Reading a minibinder's interface with a Thermus DUF3234 protein

The starting design is a 78-residue minibinder that lays two strands alongside strands of its target, a DUF3234 domain-containing protein from Thermus.

Target: MAPDLSGTWYVLEGDPGEHLVVEALGERLSGIWTSRELAEAFLAHHPHLGMRVSALESRALKEAYLRALGMLQVEAVMVDYRPGTHRAQVARVKDLLEEVRRA

Starting design: MLRRRRFLVRRGGKSRTVTADIPEEVVDYEVGIAKIVNSNEYSLLIRYRLGDTEEINVDGFTSDDDAWDEVEEIEEDQ

Binder K35 and V37 make backbone hydrogen bonds with target E23 and V21. Binder E54, I56 and V58 do the same with target V90, A88 and H86. All structures and outcomes here are computed predictions, untested by experiment. Each step is compared with the reference, the best design so far. Changes are always in the binder.

Problem 1. E30 rests on target L25. N38 hydrogen-bonds to the backbone of target H19 and V21, and lies against target L20, L49 and M51. Is E30M with N38L predicted to give tighter binding, and so worth synthesizing?

Solution. No, it is predicted to bind far worse. The variant cannot be placed reliably on the target. Leucine's side chain cannot make asparagine's hydrogen bonds, which may matter, but E30M could also be responsible.

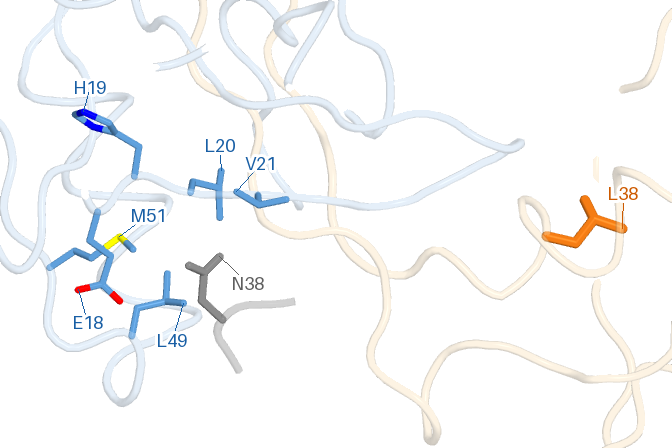
N38L, laid onto the earlier pose near target H19, L20, V21, L49 and M51, with the old side chain gray, the new one orange and target residues blue. These views use one predicted model apiece and draw its polar contacts as dashes; the discussion ignores those that don't recur across predictions.

Problem 2. A34 grazes target V22, E23 and A24, while I56 nestles against target M78, A88 and V90. Is there any predicted binding benefit from A34E with I56L?

Solution. None; the pair is a large predicted liability. E34 presses on target V22 and A24, and L56 loses its packing with target A88. A charge against nonpolar residues may be costly, and leucine suits strands less well than isoleucine.

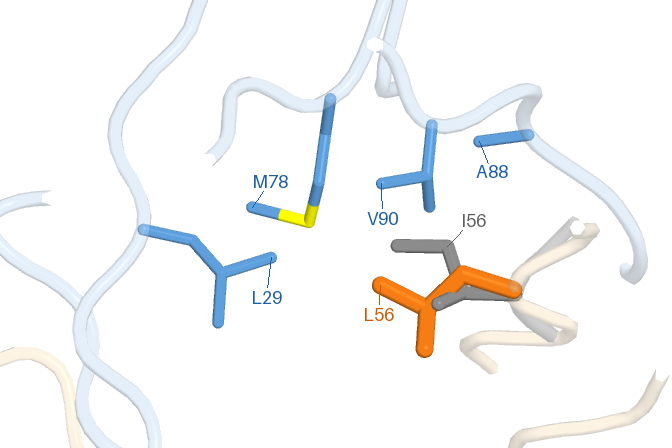
I56L with target L29, M78, A88 and V90.

Problem 3. Y48 hydrogen-bonds to target R87, L2 brushes that arginine, and D59 brushes target H86. How do L2I, Y48A and D59R change the computed affinity?

Solution. They probably lower it. I2 and A48 make no lasting contact, and R59 only skims target H86. The lost hydrogen bond or the added positive charge may contribute, though neither is isolated.

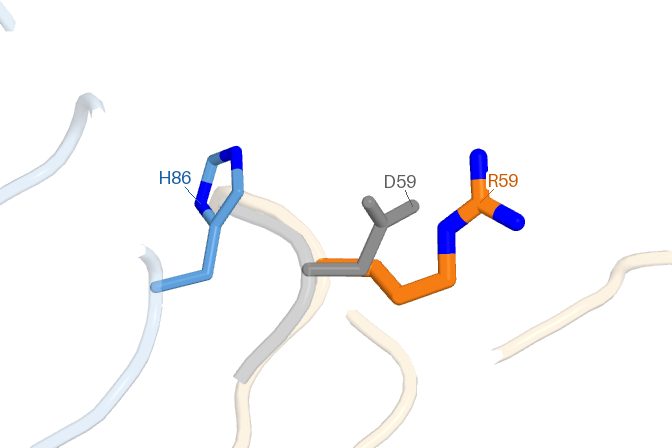
D59R beside target H86.

Problem 4. I33 lightly meets target E23 and A24, S39 grazes target L49, and N57 leans on target H86 and R87. With I33V, S39T and N57L, would the binder be expected to lose grip?

Solution. No, its predicted grip stays about the same. T39 reaches target H48, L57 keeps target R87, and binder D21 gains a backbone hydrogen bond to that arginine. Binder N38 loses its hydrogen bonds, so these appear dispensable here, or offset by the gains.

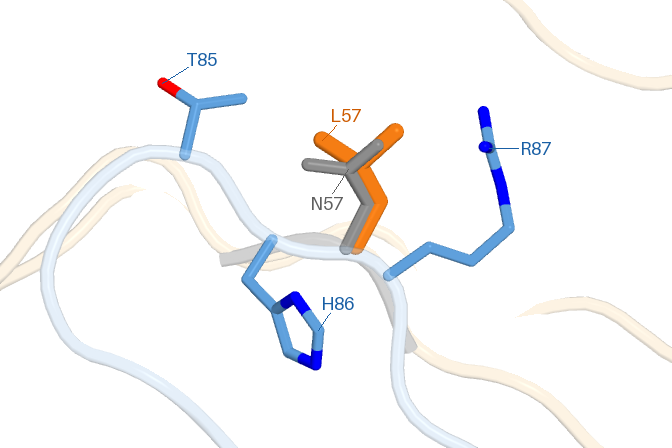
N57L with target T85, H86 and R87.

Problem 5. T53 skims target M1 and Q89, E55 forms a salt bridge with target R87, and I56 sits against target M78, A88 and V90. Are T53I, E55Q and I56A predicted to make a stronger binder?

Solution. No, the variant is predicted to bind about as well. Q55 gives up the salt bridge, and A56 keeps its backbone bond but packs only against target M78. I53 now covers target M1, A2 and Q89, perhaps compensating.

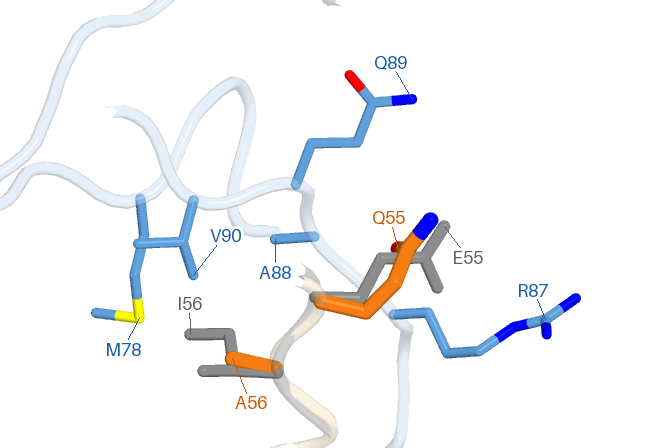
I56A and E55Q with target M78, R87, A88, Q89 and V90.

Problem 6. K35 pairs through its backbone with target E23. V58 pairs with target H86 and rests on target Y81. Is K35R with V58I expected to give tighter binding, and so worth making?

Solution. Probably not; predicted binding looks unchanged. R35 adds a salt bridge with target E23, and I58 adds a backbone hydrogen bond to target Y81. Both changes preserve the side chain's character, and a salt bridge may gain little when water competes for the charges.

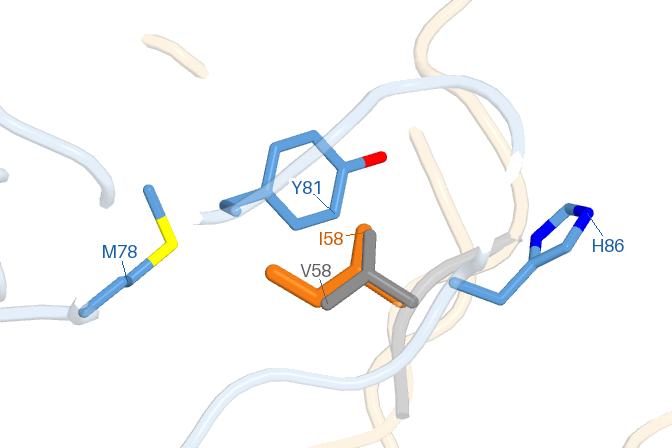
V58I with target M78, Y81 and H86.

Problem 7. I56 contacts target M78, A88 and V90, and the backbone of G60 hydrogen-bonds to target Y81. Does I56V with G60D offer any modelled binding benefit?

Solution. Yes, a predicted benefit, and this becomes the reference. V56 keeps isoleucine's partners. D60 lies against target H86, hydrogen-bonding to it and to the backbone of target G84. The backbones of binder V58 and D59 now bond to target Y81, while binder N38 loses its hydrogen bonds. Aspartate plausibly anchors the end of the strand while valine preserves its fit, but the credit is shared.

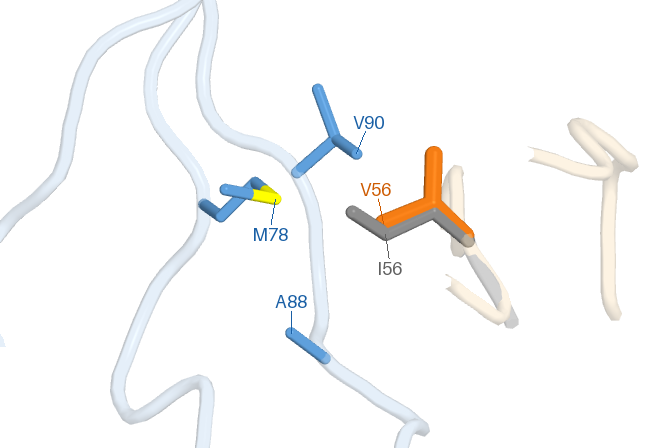
I56V with target M78, A88 and V90.

Problem 8. V31 just reaches target L25, V56 meets target M78, A88 and V90, and N57 rests on target R87. What do V31A, V56L and N57R do to predicted affinity?

Solution. They probably lower it. Leucine again loses packing with target A88. R57 lies against target H86 and R87, and binder E55 loses its salt bridge, although binder N38 regains its hydrogen bonds. Leucine's shape is a recurring suspect, and putting arginine beside arginine may add to the cost.

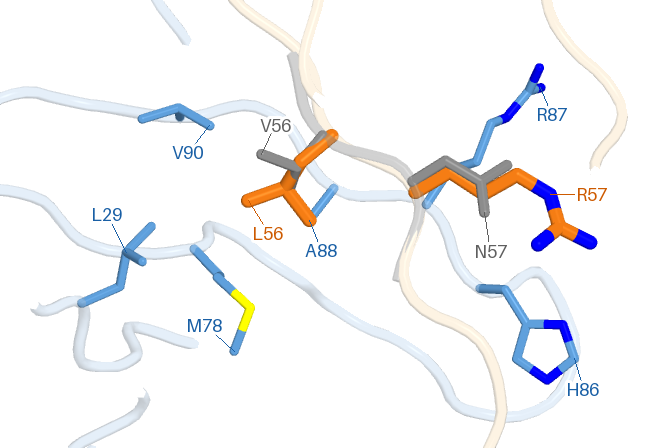
V56L and N57R with target L29, M78, H86, R87, A88 and V90.

Problem 9. N57 touches target R87, while loop residues A67 and E75 have no lasting target contact. Would N57V, A67P and E75P be expected to loosen the grip?

Solution. No, the modelled grip stays about the same. V57 still meets target R87, and neither proline engages the target. Binder E55 trades its salt bridge for contact with target Q89. The interface seems able to absorb such rearrangements.

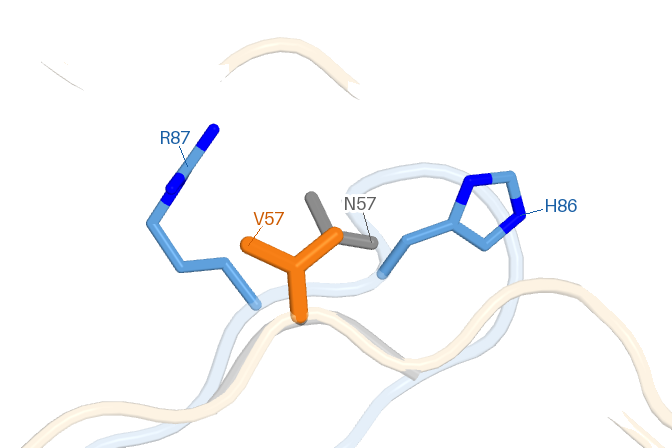
N57V with target H86 and R87.

Problem 10. The backbone of D59 bonds to target Y81, F61 lies against target V22 and H46, and E75 is clear of the interface. Is the variant with D59S, F61A and E75P modelled as a stronger binder?

Solution. Yes, it is predicted to be stronger, and it becomes the reference. S59 only brushes target H86, and neither A61 nor P75 holds a target contact. Binder N38 recovers its hydrogen bonds to target H19 and V21, while binder D60 loses its bond to target G84. Removing the ring may let the binder settle differently, though no single change is isolated.

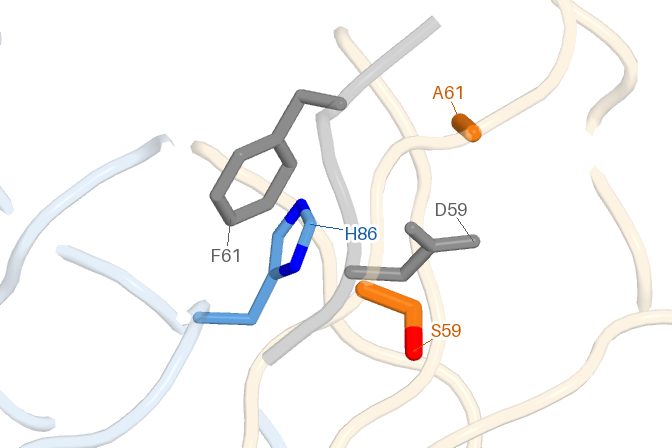
F61A and D59S near target H86, with the old binder laid onto the new pose.

Problem 11. N57 now rests on target H86, while D28 and A61 make no steady contact. Is a variant with D28E, N57T and A61F predicted to show tighter binding, and so worth synthesizing?

Solution. Probably not; computed binding looks unchanged. T57 keeps target H86, and E28 stays clear. F61 returns to target V22 and H46, and binder N38 again loses its hydrogen bonds. The two sets of contacts may offset each other.

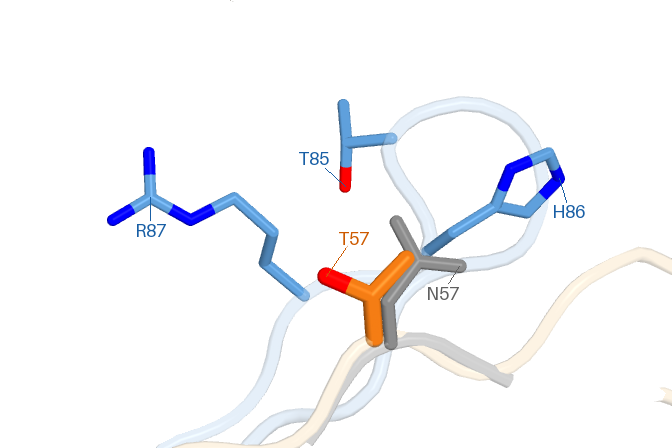
N57T with target T85, H86 and R87.

Problem 12. G32 grazes target L25. E54 pairs with target V90 and forms a salt bridge with target R92, while V56 pairs with target A88 and touches target M78 and V90. Is any binding benefit expected from G32M, E54H and V56F?

Solution. None; they are a large predicted liability. M32 meets target A24 and L25, but H54 and F56 lose the backbone pairing, and F56 moves to target T85, H86 and R87. The ring may be too bulky for its old site, and histidine gives up the negative charge that suited target R92.

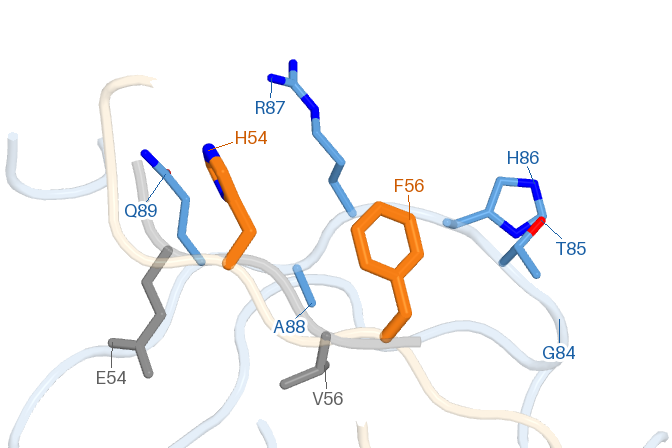
V56F and E54H near target T85, H86, R87, A88 and Q89, with the old binder laid onto the new pose.

Problem 13. D21 skims target R87, K35 pairs with target E23, and L45 rests on target A24 and L25. How do D21N, K35E and L45V change the modelled affinity?

Solution. They probably lower it. N21 and V45 keep the same partners. E35 retains the backbone bond but brings a negative charge close to target E23. Repulsion is the likeliest explanation, consistent with lysine and arginine both being tolerated here.

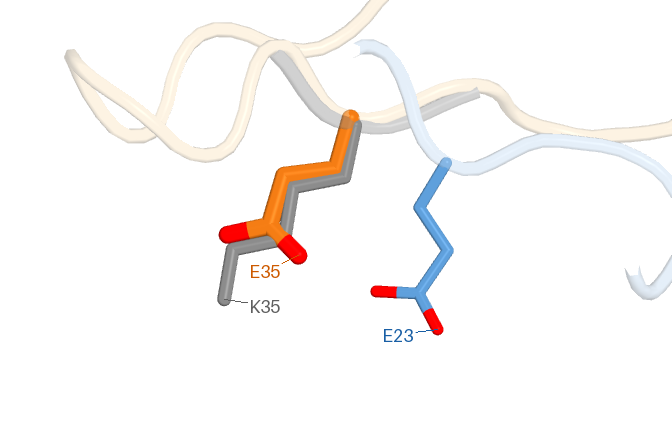
K35E beside target E23.

Problem 14. A34 brushes target V22, E23 and A24, K35 pairs with target E23, and I36 leans on target H46. If A34K, K35G and I36F were made, would the binder be expected to lose grip?

Solution. Yes, its predicted grip would loosen greatly, and no dependable binding position emerges. A flexible glycine between two enlarged side chains may disrupt this pairing strand.

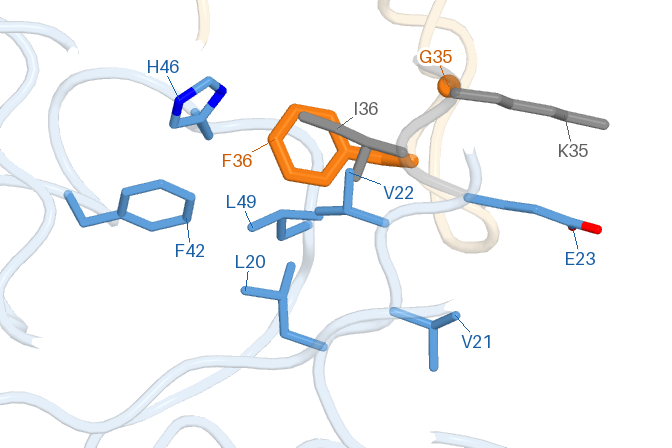
I36F and K35G with target V21, V22, E23, F42 and H46.

Problem 15. N57 contacts target H86, and A61 has no lasting partner. Are N57T and A61F alone expected to make a stronger binder?

Solution. No, the variant is predicted to be far weaker. T57 keeps target H86, but F61 finds no steady contact, and binder N38 loses its hydrogen bonds. Only D28E separates this from step 11, and that residue has no steady target contact. The contacts do not explain so large a gap, so both results deserve caution.

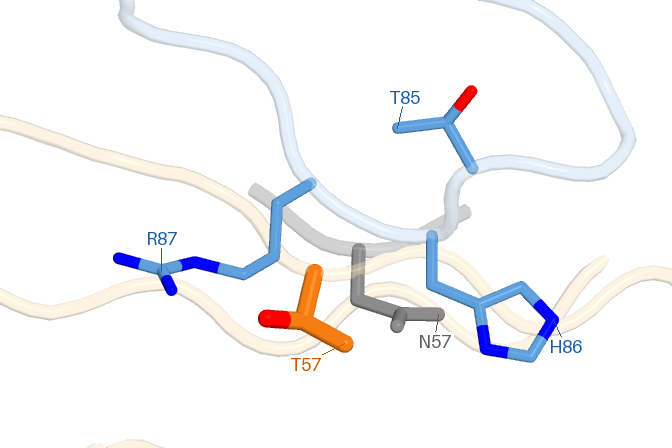
N57T beside target T85, H86 and R87.

Problem 16. E54 pairs with target V90 and bridges to target R92, though it also lies near the negative target E27. N57 touches target H86. Is E54L with N57L predicted to give tighter binding, and so worth making?

Solution. No, it is expected to bind far worse. L54 keeps the backbone bond and packing with target V90 but loses the salt bridge, and L57 shifts to target T85 and R87. Since N57L was tolerated in step 4, in an earlier design, losing the glutamate is the likelier cause.

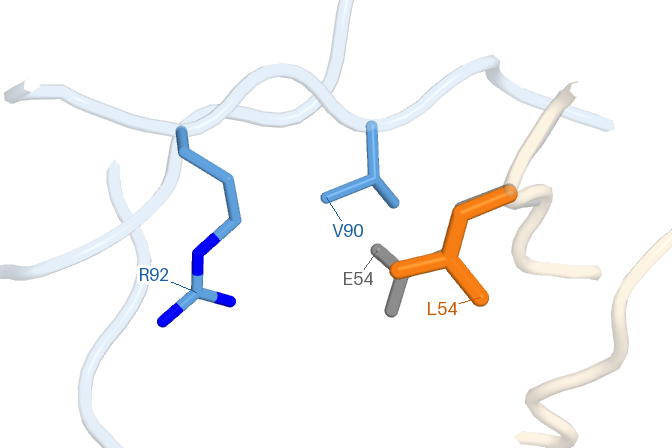
E54L with target V90 and R92.

The best design is the reference from step 10, carrying I56V, D59S, G60D, F61A and E75P. It is predicted to bind far better than the start, with a confidently modelled interface.

Final design: MLRRRRFLVRRGGKSRTVTADIPEEVVDYEVGIAKIVNSNEYSLLIRYRLGDTEEVNVSDATSDDDAWDEVEEIPEDQ

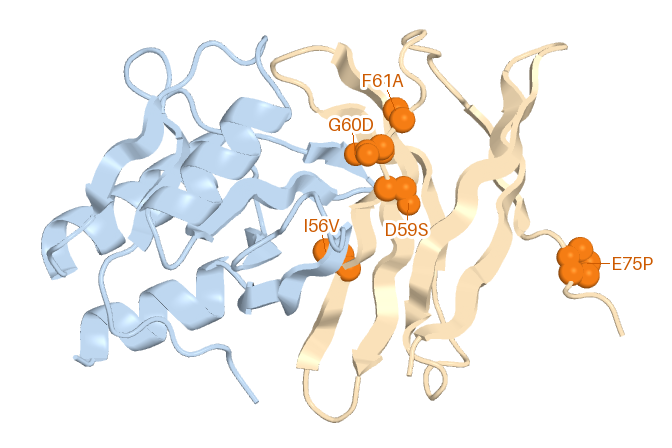
The final complex, with the target pale blue, the binder pale orange and side chains that differ from the start as orange spheres.

What does this target want? The predictions favor backbone pairing along both edges: binder 35 and 37 with target E23 and V21, and binder 54, 56 and 58 with target V90, A88 and H86. They favor glutamate at binder 54, facing target R92, and a compact, beta-branched residue at 56, against target M78 and V90. Valine or isoleucine suits binder 58 beside target Y81, and lysine or arginine suits 35. The best design also keeps binder N38 near target H19 and V21, and has aspartate at 60 against target H86, with small residues on either side.

The predictions disfavor leucine or phenylalanine at binder 56, loss of the acid at 54, glutamate or glycine at 35, and long charged side chains at 34. Each of these came with other changes, so these preferences are inferences about a position rather than isolated effects.